# Substitutions in a nanobody against a cupin

The target was a cupin from Pseudomonadota.

Target sequence: MTPEQFADELAREGFEPAVTVTREAGGMLGDHTHPFEAKALILSGDIRIATATSERVYQAGDVFHLAAEEPHSEFYGMLGVQYLVGRKTRTAA

Starting nanobody, numbered sequentially along the chain: QVQLVESGGGLVQAGGSLRLSCAASGSSFSINAMGWYRQAPGKQRELVAAINSDGRTKYADSVKGRFTISRGNAKNTVYLQMNSLSVEDTAVYYCAADPGTTTTDDLELVAFDYWGQGTQVTVSS

A model of the two together, with the target as the first chain:
């Protein structure tokens, strides 16, 4: 899947326009949540994402998907990670 | 981990002003960018304003000229001065922060991973 195809797919699914995110080599973010559903295509490097139910490493070409408010932590590989991420915020009740 | 605490919300008459504050605290953290989002009933959360570590800012079109974001000297505190408030500004306002592991200072390329609990702003006519 190309970045263009991924972005088109995100638009069809109601995600906001995708943003390229770049994280430093060997960095990490401890457990946190955010209010948006996130779907991301890895462009380069790798990222390990740990949730309550899984722990996976995502490499270039892989897609990760996090639900809104899903607790997770992130660990970036030796070359960092760059990914294209779409975000979709829930509507307030 | 990182904790964001908002303050300064409340009830205000249309045409009035409020100043929101947010402080980031916690052990062993760094912050690249900070910002304010808001969410009104029945709406999605939207960016209001953001500021990076160099002091560059970004505003939603709906608040330009009325709202001013600024950052404290220690860079772990952010403020939002809100002037000329209208009923459409009524929302819960959330502080957000982008972690220092982000390697760009371009506000279009940050995803904000840290979030506060929110503070209510209500504008009455």
């Amino acid at each position: 899947m190309t970045p263009e195809q991924f972005a088109d797919e995100l638009a069809r699914e109601g995600f906001e326009p995708a943003v390229t995110v770049t994280r430093e080599a060997g960095g990490m973010l401890g457990d946190h949540t955010h209010p948006f559903e996130a779907k991301a295509l890895i462009l380069s490097g790798d990222i390990r994402i740990a949730t309550a139910t899984s722990e996976r490493v995502y490499q270039a070409g892989d897609v990760f998907h996090l639900a809104a408010e899903e607790p997770h932590s992130e660990f970036y590989g030796m070359l960092g990670v760059q990914y294209l991420v779409g975000r979709k915020t829930r509507t307030a009740a | 981990q990182v904790q964001l605490v908002e303050s300064g919300g409340g009830l205000v008459q249309a045409g009035g002003s409020l100043r929101l504050s947010c402080a980031a605290s916690g052990s062993s953290f760094s912050i690249n960018a900070m910002g304010w989002y808001r969410q009104a009933p029945g709406k999605q959360r939207e960016l209001v304003a953001a500021i990076n570590s160099d002091g560059r800012t970004k505003y939603a079109d709906s608040v330009k000229g009325r709202f001013t974001i600024s950052r404290g000297n220690a860079k772990n505190t952010v403020y939002l001065q809100m002037n000329s408030l209208s009923v459409e500004d009524t929302a819960v306002y959330y502080c957000a922060a982008d972690p220092g592991t982000t390697t760009t200072d371009d506000l279009e390329l940050v995803a904000f991973d840290y979030w506060g609990q929110g503070t209510q702003v209500t504008v009455s006519s």

All structures and binding outcomes described here were inferred by computation, and none was measured.

## Trial 1: T101L and L109Y

With T101L and L109Y, the design ranked lower than the starting nanobody, the initial reference. Both positions lay in the binder's CDR3 loop. Thr101 had formed a backbone hydrogen bond with target Glu24 and rested against Tyr76, while Leu109 lay on target Thr20. The variant could not be placed reliably on the target, so the larger side chains' contacts were unknown.

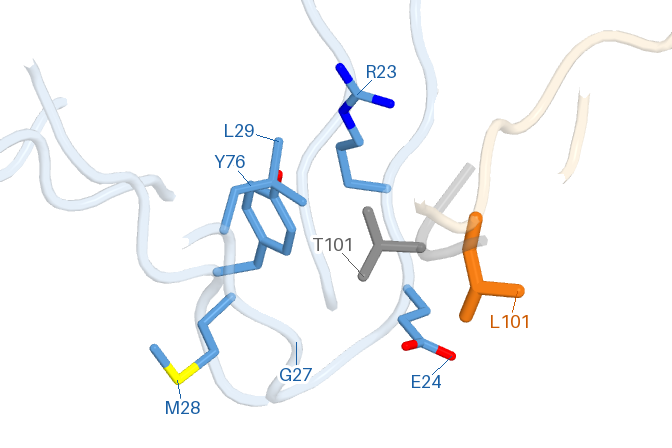
T101L overlaid on the reference pose near target Glu24 and Tyr76, with the old side chain gray, the new one orange and target residues blue. In every panel, a dashed line is a polar contact in that particular model; some don't hold up in repeat predictions, and the text doesn't count them.

## Trial 2: T103W, E108I, A111H and D113T

The combination of T103W, E108I, A111H and D113T ranked lower. In the reference, the backbones of Thr103 and Ala111 bonded to target Thr22 and Arg87, respectively, and Glu108 grazed target Val19. Asp113 formed a salt bridge with target Arg23, which neutral threonine cannot do. That loss may have mattered, but no dependable complex emerged to show it.

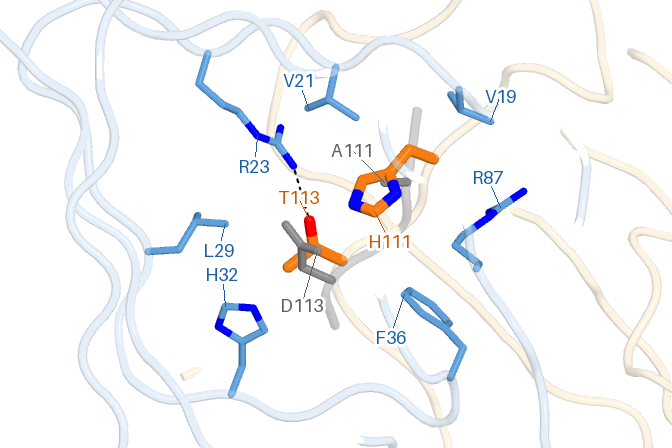
D113T and A111H with target Val21, Arg23, Phe36 and Arg87.

## Trial 3: T101W and A111D

T101W with A111D ranked below the reference. A bulky indole replaced the threonine beside target Glu24 and Tyr76, and a carboxylate replaced the methyl group of Ala111. The bond from Ala111 to target Arg87 had used the binder's backbone, so an acidic side chain did not guarantee a salt bridge. The new arrangement remained uncertain.

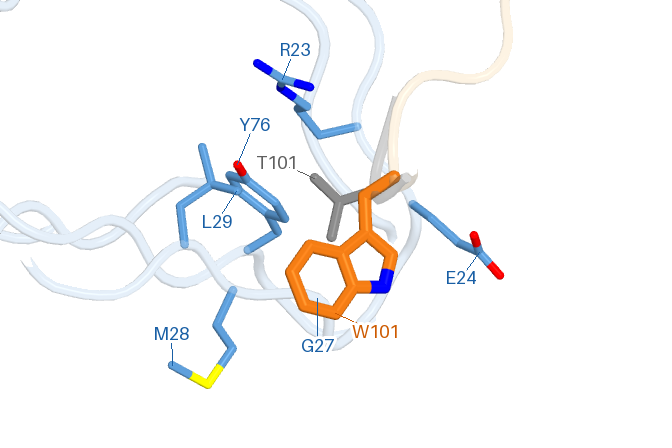
T101W with target Arg23, Glu24, Leu29 and Tyr76.

## Trial 4: T101R, T102Y, L109D and D113R

Together, T101R, T102Y, L109D and D113R ranked lower. Thr102 and Asp113 had both engaged target Arg23, while Thr101 and Leu109 lay against target Glu24 and Thr20. Reversing the charge at 113 could have turned attraction to Arg23 into repulsion, although the variant gave no trustworthy pose in which to check.

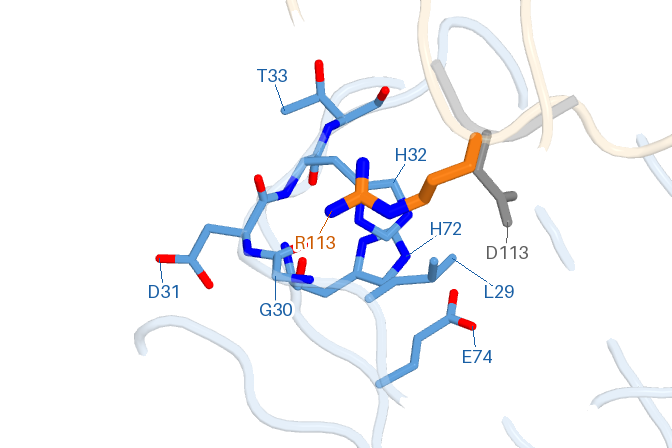
D113R overlaid on the reference pose near target Leu29, His32 and Glu74.

## Trial 5: T103Q and F112V

The variant carrying T103Q and F112V ranked lower. Thr103 had paired with the backbone of target Thr22 and leaned on Arg23 and Glu24, whereas Phe112 only brushed target Phe36. Glutamine lacks the branching that suits threonine to extended strands, and valine is much smaller than phenylalanine. With the variant's position unresolved, the contacts could not explain the result.

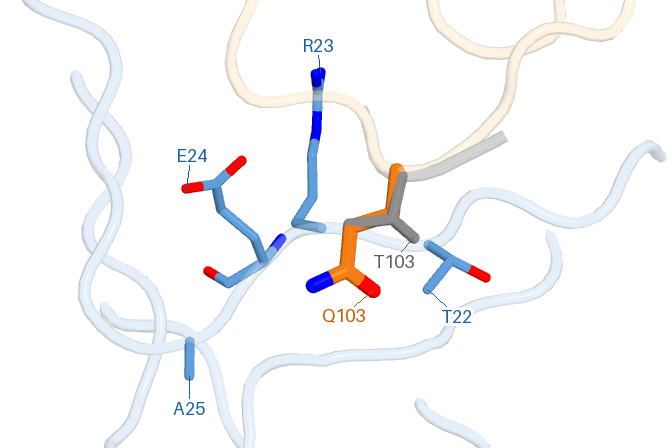
T103Q with target Thr22, Arg23 and Glu24.

## Trial 6: P99L, T101S, L109I and D113P

P99L, T101S, L109I and D113P gave a lower-ranking design. Pro99 and Asp113 had both contacted target Arg23 and Leu29. Proline at 113 removed a negative charge and restricted the backbone, plausibly a greater disturbance than the conservative substitutions beside target Glu24 and Thr20. No reliable placement was available to test that inference.

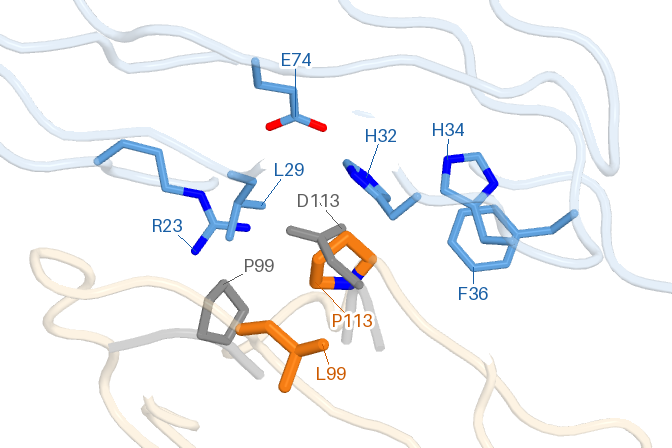
D113P and P99L with target Arg23, Leu29, His32 and Glu74.

## Trial 7: L109R

L109R alone ranked higher and became the reference. Leucine had rested on target Thr20, whereas arginine formed a hydrogen bond with target Thr22. Residues two apart on a strand point the same way, so these threonines offered a partly polar surface. A long side chain able to donate hydrogen bonds probably suited it better.

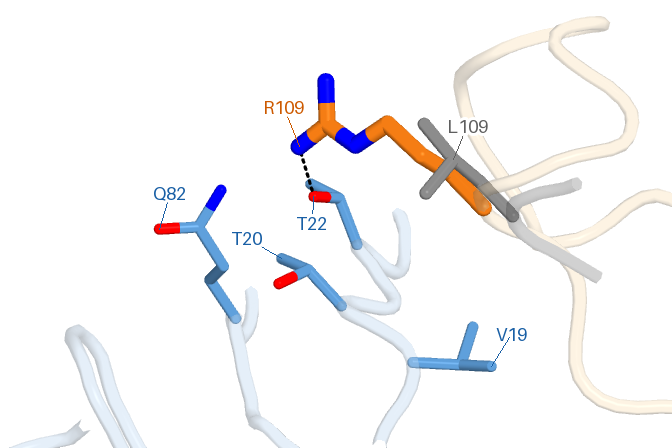
L109R with target Val19, Thr20, Thr22 and Gln82.

## Trial 8: T101I, T102S, R109A and V110L

Adding T101I, T102S, R109A and V110L left the design ranked below the new reference. Ile101 extended its packing to target Arg23 and Leu29, and the backbones of Leu110 and Ala111 gained bonds to target Arg87. However, Ser102 lost the hydrogen bond to target Arg23, Ala109 lost that to target Thr22, and binder Asp98 no longer formed its salt bridge with Arg23. These polar losses may have outweighed the gains.

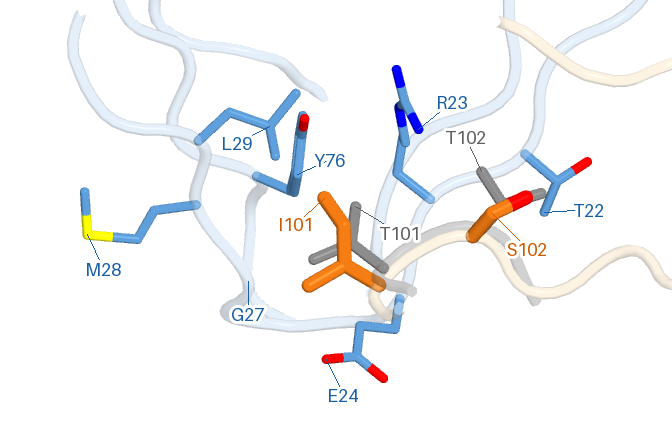
T101I and T102S with target Thr22, Arg23, Glu24, Leu29 and Tyr76.

## Trial 9: T101G and D113E

T101G paired with D113E ranked far lower. Glycine removed the side chain that had lain beside target Glu24 and Tyr76, while glutamate kept the charge that had faced target Arg23 but lengthened its reach. The variant had no well-defined position on the target, so the cause of the drop stayed open.

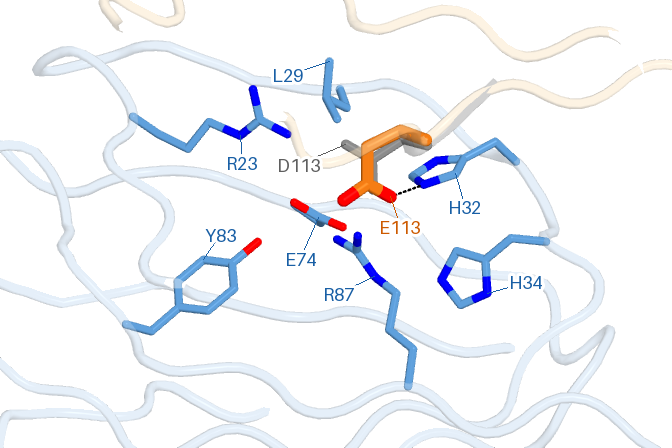
D113E with target Arg23, Leu29, His32 and Glu74.

## Trial 10: T103Q, A111P, F112Y and D113E

The set T103Q, A111P, F112Y and D113E ranked higher, and all four joined Arg109 in the reference. Where Ala111 had made only glancing contact, Pro111 settled against target Val19, Val21, Phe36 and Val85, a hydrophobic patch suited to its nonpolar ring. Glu113 kept the salt bridge to target Arg23 and added a hydrogen bond to His32. Tyr112 remained peripheral.

The loop also shifted along the target strand. Binder residue 103 now paired with the backbone of target Thr20 instead of Thr22, and residue 101 with Thr22 instead of Glu24. The backbones of Glu108 and Val110 gained bonds to target Arg87. T103Q and D113E had each appeared in lower-ranking variants, so their companions evidently mattered, but this trial isolated no single cause.

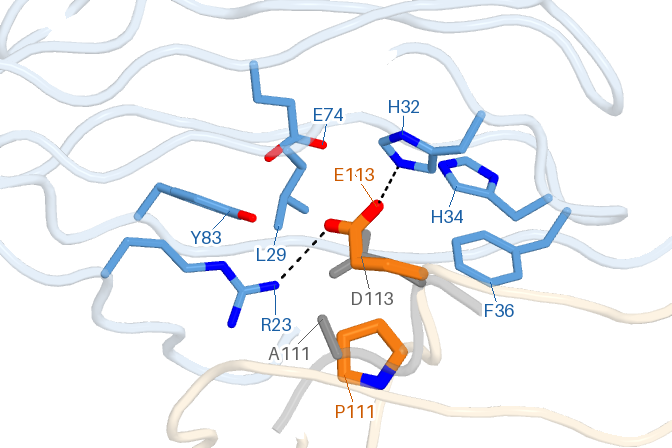
D113E and A111P with target Arg23, Leu29, His32 and Phe36.

## Trial 11: G100Y and E108D

With G100Y and E108D, the design ranked far lower. Gly100 had scarcely met target Arg23, whereas Tyr100 lay against Arg23, Met28, Leu29 and Tyr76 and bonded to the Met28 backbone. Meanwhile, Asp108 lost the backbone bond to target Arg87, and Pro111 left target Val19. The new aromatic contacts apparently did not compensate, perhaps because the loop needed glycine's conformational freedom.

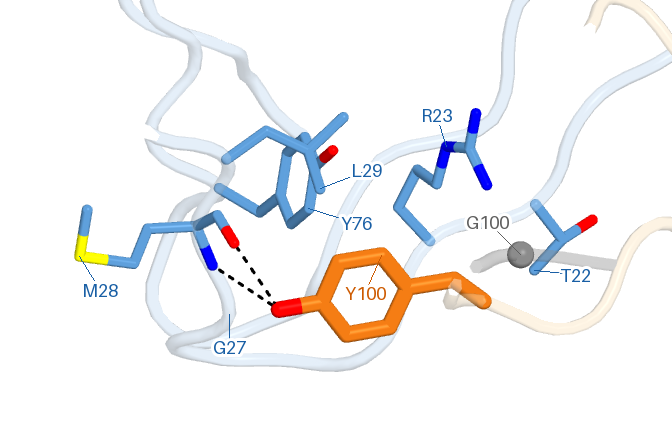
G100Y with target Arg23, Met28, Leu29 and Tyr76.

## Trial 12: D98F, E108M, Y112R and Y114E

D98F, E108M, Y112R and Y114E ranked far below the reference as a group. Phenylalanine could not replace the salt bridge from Asp98 to target Arg23, and glutamate removed the Tyr114 ring that had covered target Leu29 and His32. These seemed likelier liabilities than the substitutions at 108, which had bonded through its backbone, or at peripheral 112. The modelled complex was too uncertain to decide.

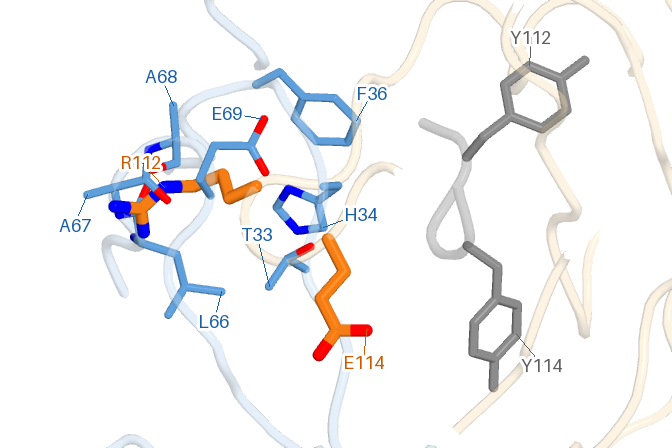
Y112R and Y114E overlaid on the reference pose near target Thr33, His34, Phe36 and Glu69.

## Trial 13: E108D and R109Y

E108D together with R109Y ranked lower. This time Asp108 preserved the backbone bond to target Arg87. In the shifted loop, Arg109 had bonded to the backbone of target Ala18 and lain along Val19, but Tyr109 rested on target Glu16 and Pro17 instead. Losing arginine's hydrogen bond was a plausible cost, even though binder Trp115 gained contact with target Phe36.

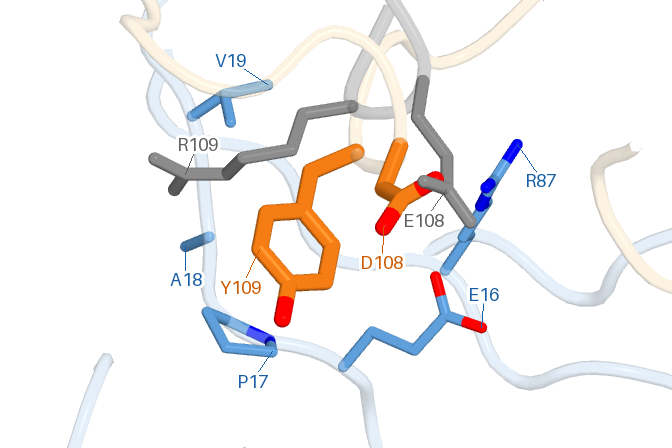
R109Y and E108D with target Glu16, Pro17, Ala18, Val19 and Arg87.

## Trial 14: N32D and T101G

The variant with N32D and T101G ranked far higher, and both substitutions were carried into the reference. Binder residue 32, in CDR1, made no consistent target contact before or after. Gly101 kept the backbone pairing with target Thr22, while Gly100 gained a backbone bond to target Arg23 and Thr102 gained packing against target Val21. Pro111 lost contact with target Val85.

Glycine may have let the shifted loop settle along the strand. In trial 9, by contrast, T101G had been made in the unshifted loop, where threonine still had packing partners. A contribution from N32D could not be excluded.

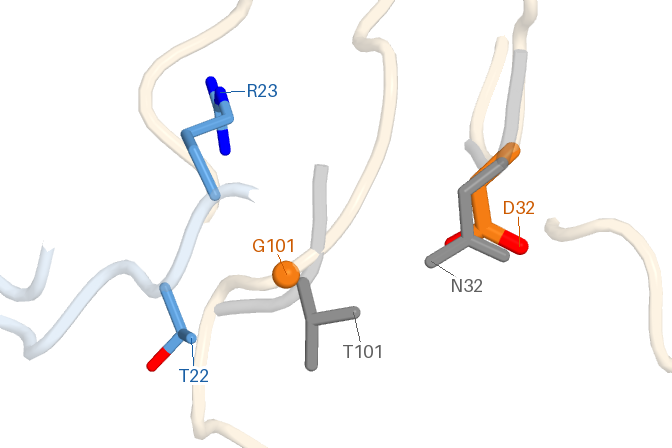
T101G and N32D, shown with target Thr22 and Arg23.

## Trial 15: P99G, T102K, P111Y and Y114W

Combining P99G, T102K, P111Y and Y114W produced a design that ranked much lower. Gly99 traded packing on target Leu29 for a backbone bond to Arg23, Tyr111 bonded to target His34 from the hydrophobic patch, and Trp114 covered target Leu29 as well as His32. However, Lys102 abandoned threonine's contacts with target Val19 and Val21, and binder residues 101 and 103 lost their backbone pairing. That pairing probably mattered more than the added contacts.

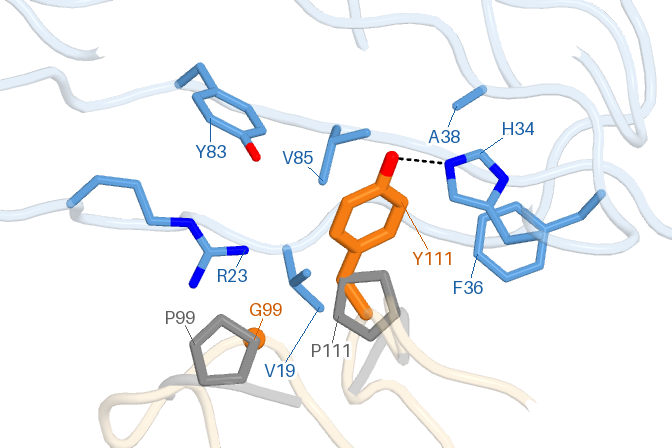
P111Y and P99G with target Arg23, His34, Phe36 and Val85.

## Trial 16: R109Y and Y114D

R109Y plus Y114D ranked far lower. Tyr109 again exchanged target Ala18 and Val19 for Glu16 and Pro17, and Asp114 offered no lasting contact where tyrosine had met target His32. Binder Asp98 lost its salt bridge to target Arg23, and Pro111 left target Phe36. Removing the ring at 114 may have loosened neighbouring contacts, although neither substitution was tested alone.

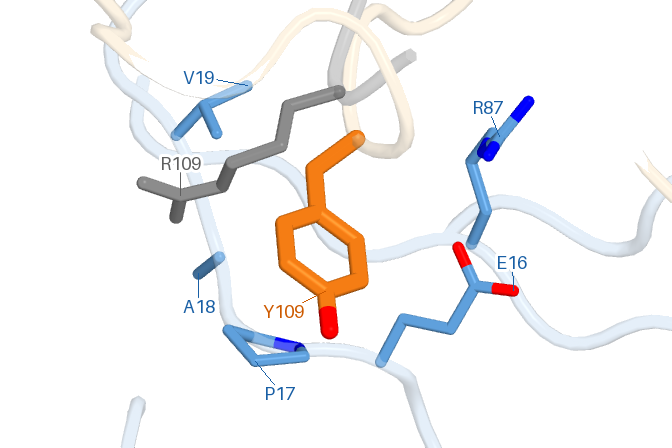
R109Y with target Glu16, Pro17, Ala18 and Val19.

## Trial 17: P111A

On its own, P111A ranked far lower. Proline had nestled against target Val19 and Phe36, whereas alanine only skimmed Phe36, Val85 and Arg87. Binder Asp98 also lost its salt bridge to target Arg23, and Tyr114 slipped off target His32. This reversion isolated the value of Pro111 in this reference, and the wider losses suggested that its ring shaped the loop as well as covering the patch.

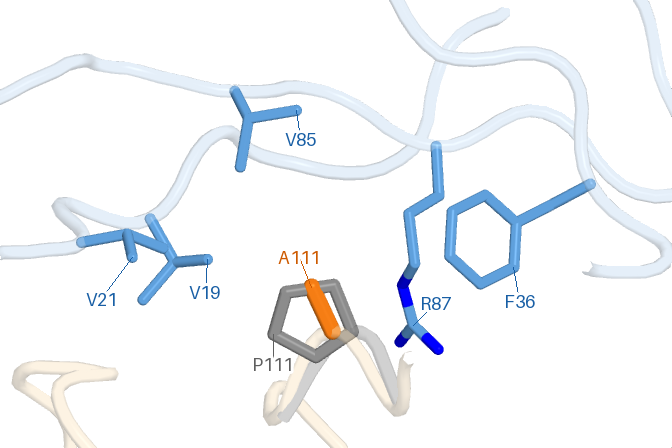
P111A with target Val19, Val21, Phe36, Val85 and Arg87.

## Trial 18: G100D and T102K

G100D and T102K together ranked far below the reference. Despite its complementary charge, Asp100 hardly engaged target Arg23 and lost the backbone bond glycine had made there. Lys102 again left target Val19 and Val21, and the binder's pairing with target Thr20 and Thr22 disappeared. Both variants containing T102K shared this pattern, suggesting that a long, charged side chain was poorly suited to those valines.

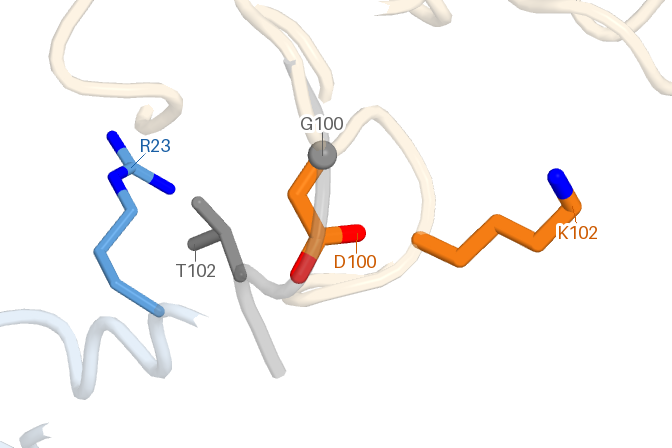
T102K and G100D near target Arg23, with the reference binder overlaid on the variant's pose.

## Trial 19: D98W, G101K, V110G and Y114V

The design bearing D98W, G101K, V110G and Y114V ranked far lower. It removed the acid that had paired with target Arg23 and the ring that had met target His32. It also altered flexibility at binder positions 101 and 110, whose backbones had bonded to target Thr22 and Arg87. Without a credible pose, these possible costs could not be separated.

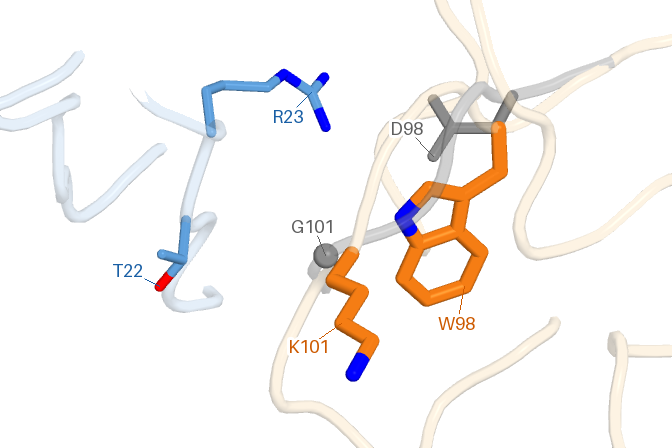
G101K and D98W with target Thr22 and Arg23.

## The final design

The reference from trial 14 was the best overall, ranking far higher than the start, with a confidently predicted interface. It carried N32D, T101G, T103Q, L109R, A111P, F112Y and D113E.

Final sequence: QVQLVESGGGLVQAGGSLRLSCAASGSSFSIDAMGWYRQAPGKQRELVAAINSDGRTKYADSVKGRFTISRGNAKNTVYLQMNSLSVEDTAVYYCAADPGGTQTDDLERVPYEYWGQGTQVTVSS

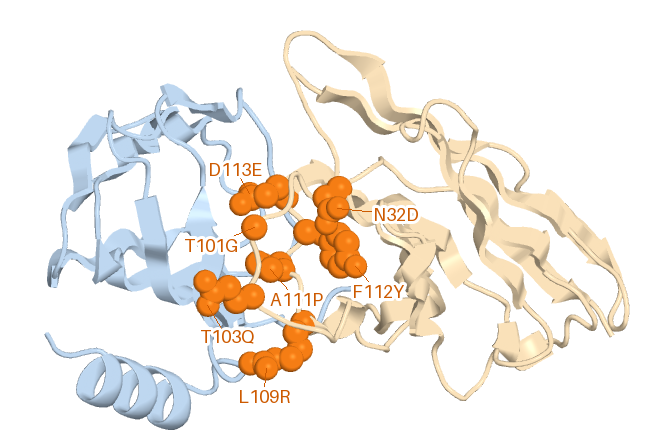
The whole final complex, with the target pale blue, the binder pale orange and side chains differing from the start as orange spheres.

## What this target wants from a binder

The predictions favored a CDR3 loop whose backbone lay along the target strand from Thr20 to Arg23. In the best design, this involved glycines at binder positions 100 and 101, a compact threonine at 102 against target Val19 and Val21, and Gln103 on target Thr20. The backbones of binder residues 108 and 110 held target Arg87.

Single substitutions gave the clearest support to Pro111, a rigid, nonpolar residue against target Val19 and Phe36, and to Arg109, a long hydrogen-bond donor. The favored models also had acids at binder positions 98 and 113 for target Arg23, and an aromatic ring at 114 for target His32. Binder Pro99 covered target Leu29, and framework Arg45 and Trp115 met target Pro35.

The predictions disfavored variants that put bulk or charge at binder position 100, placed lysine at 102, or removed either acid or the ring at 114, although those lessons came from combined substitutions. Extra side-chain contacts did not improve predicted binding when they came at the expense of the loop's backbone pairing.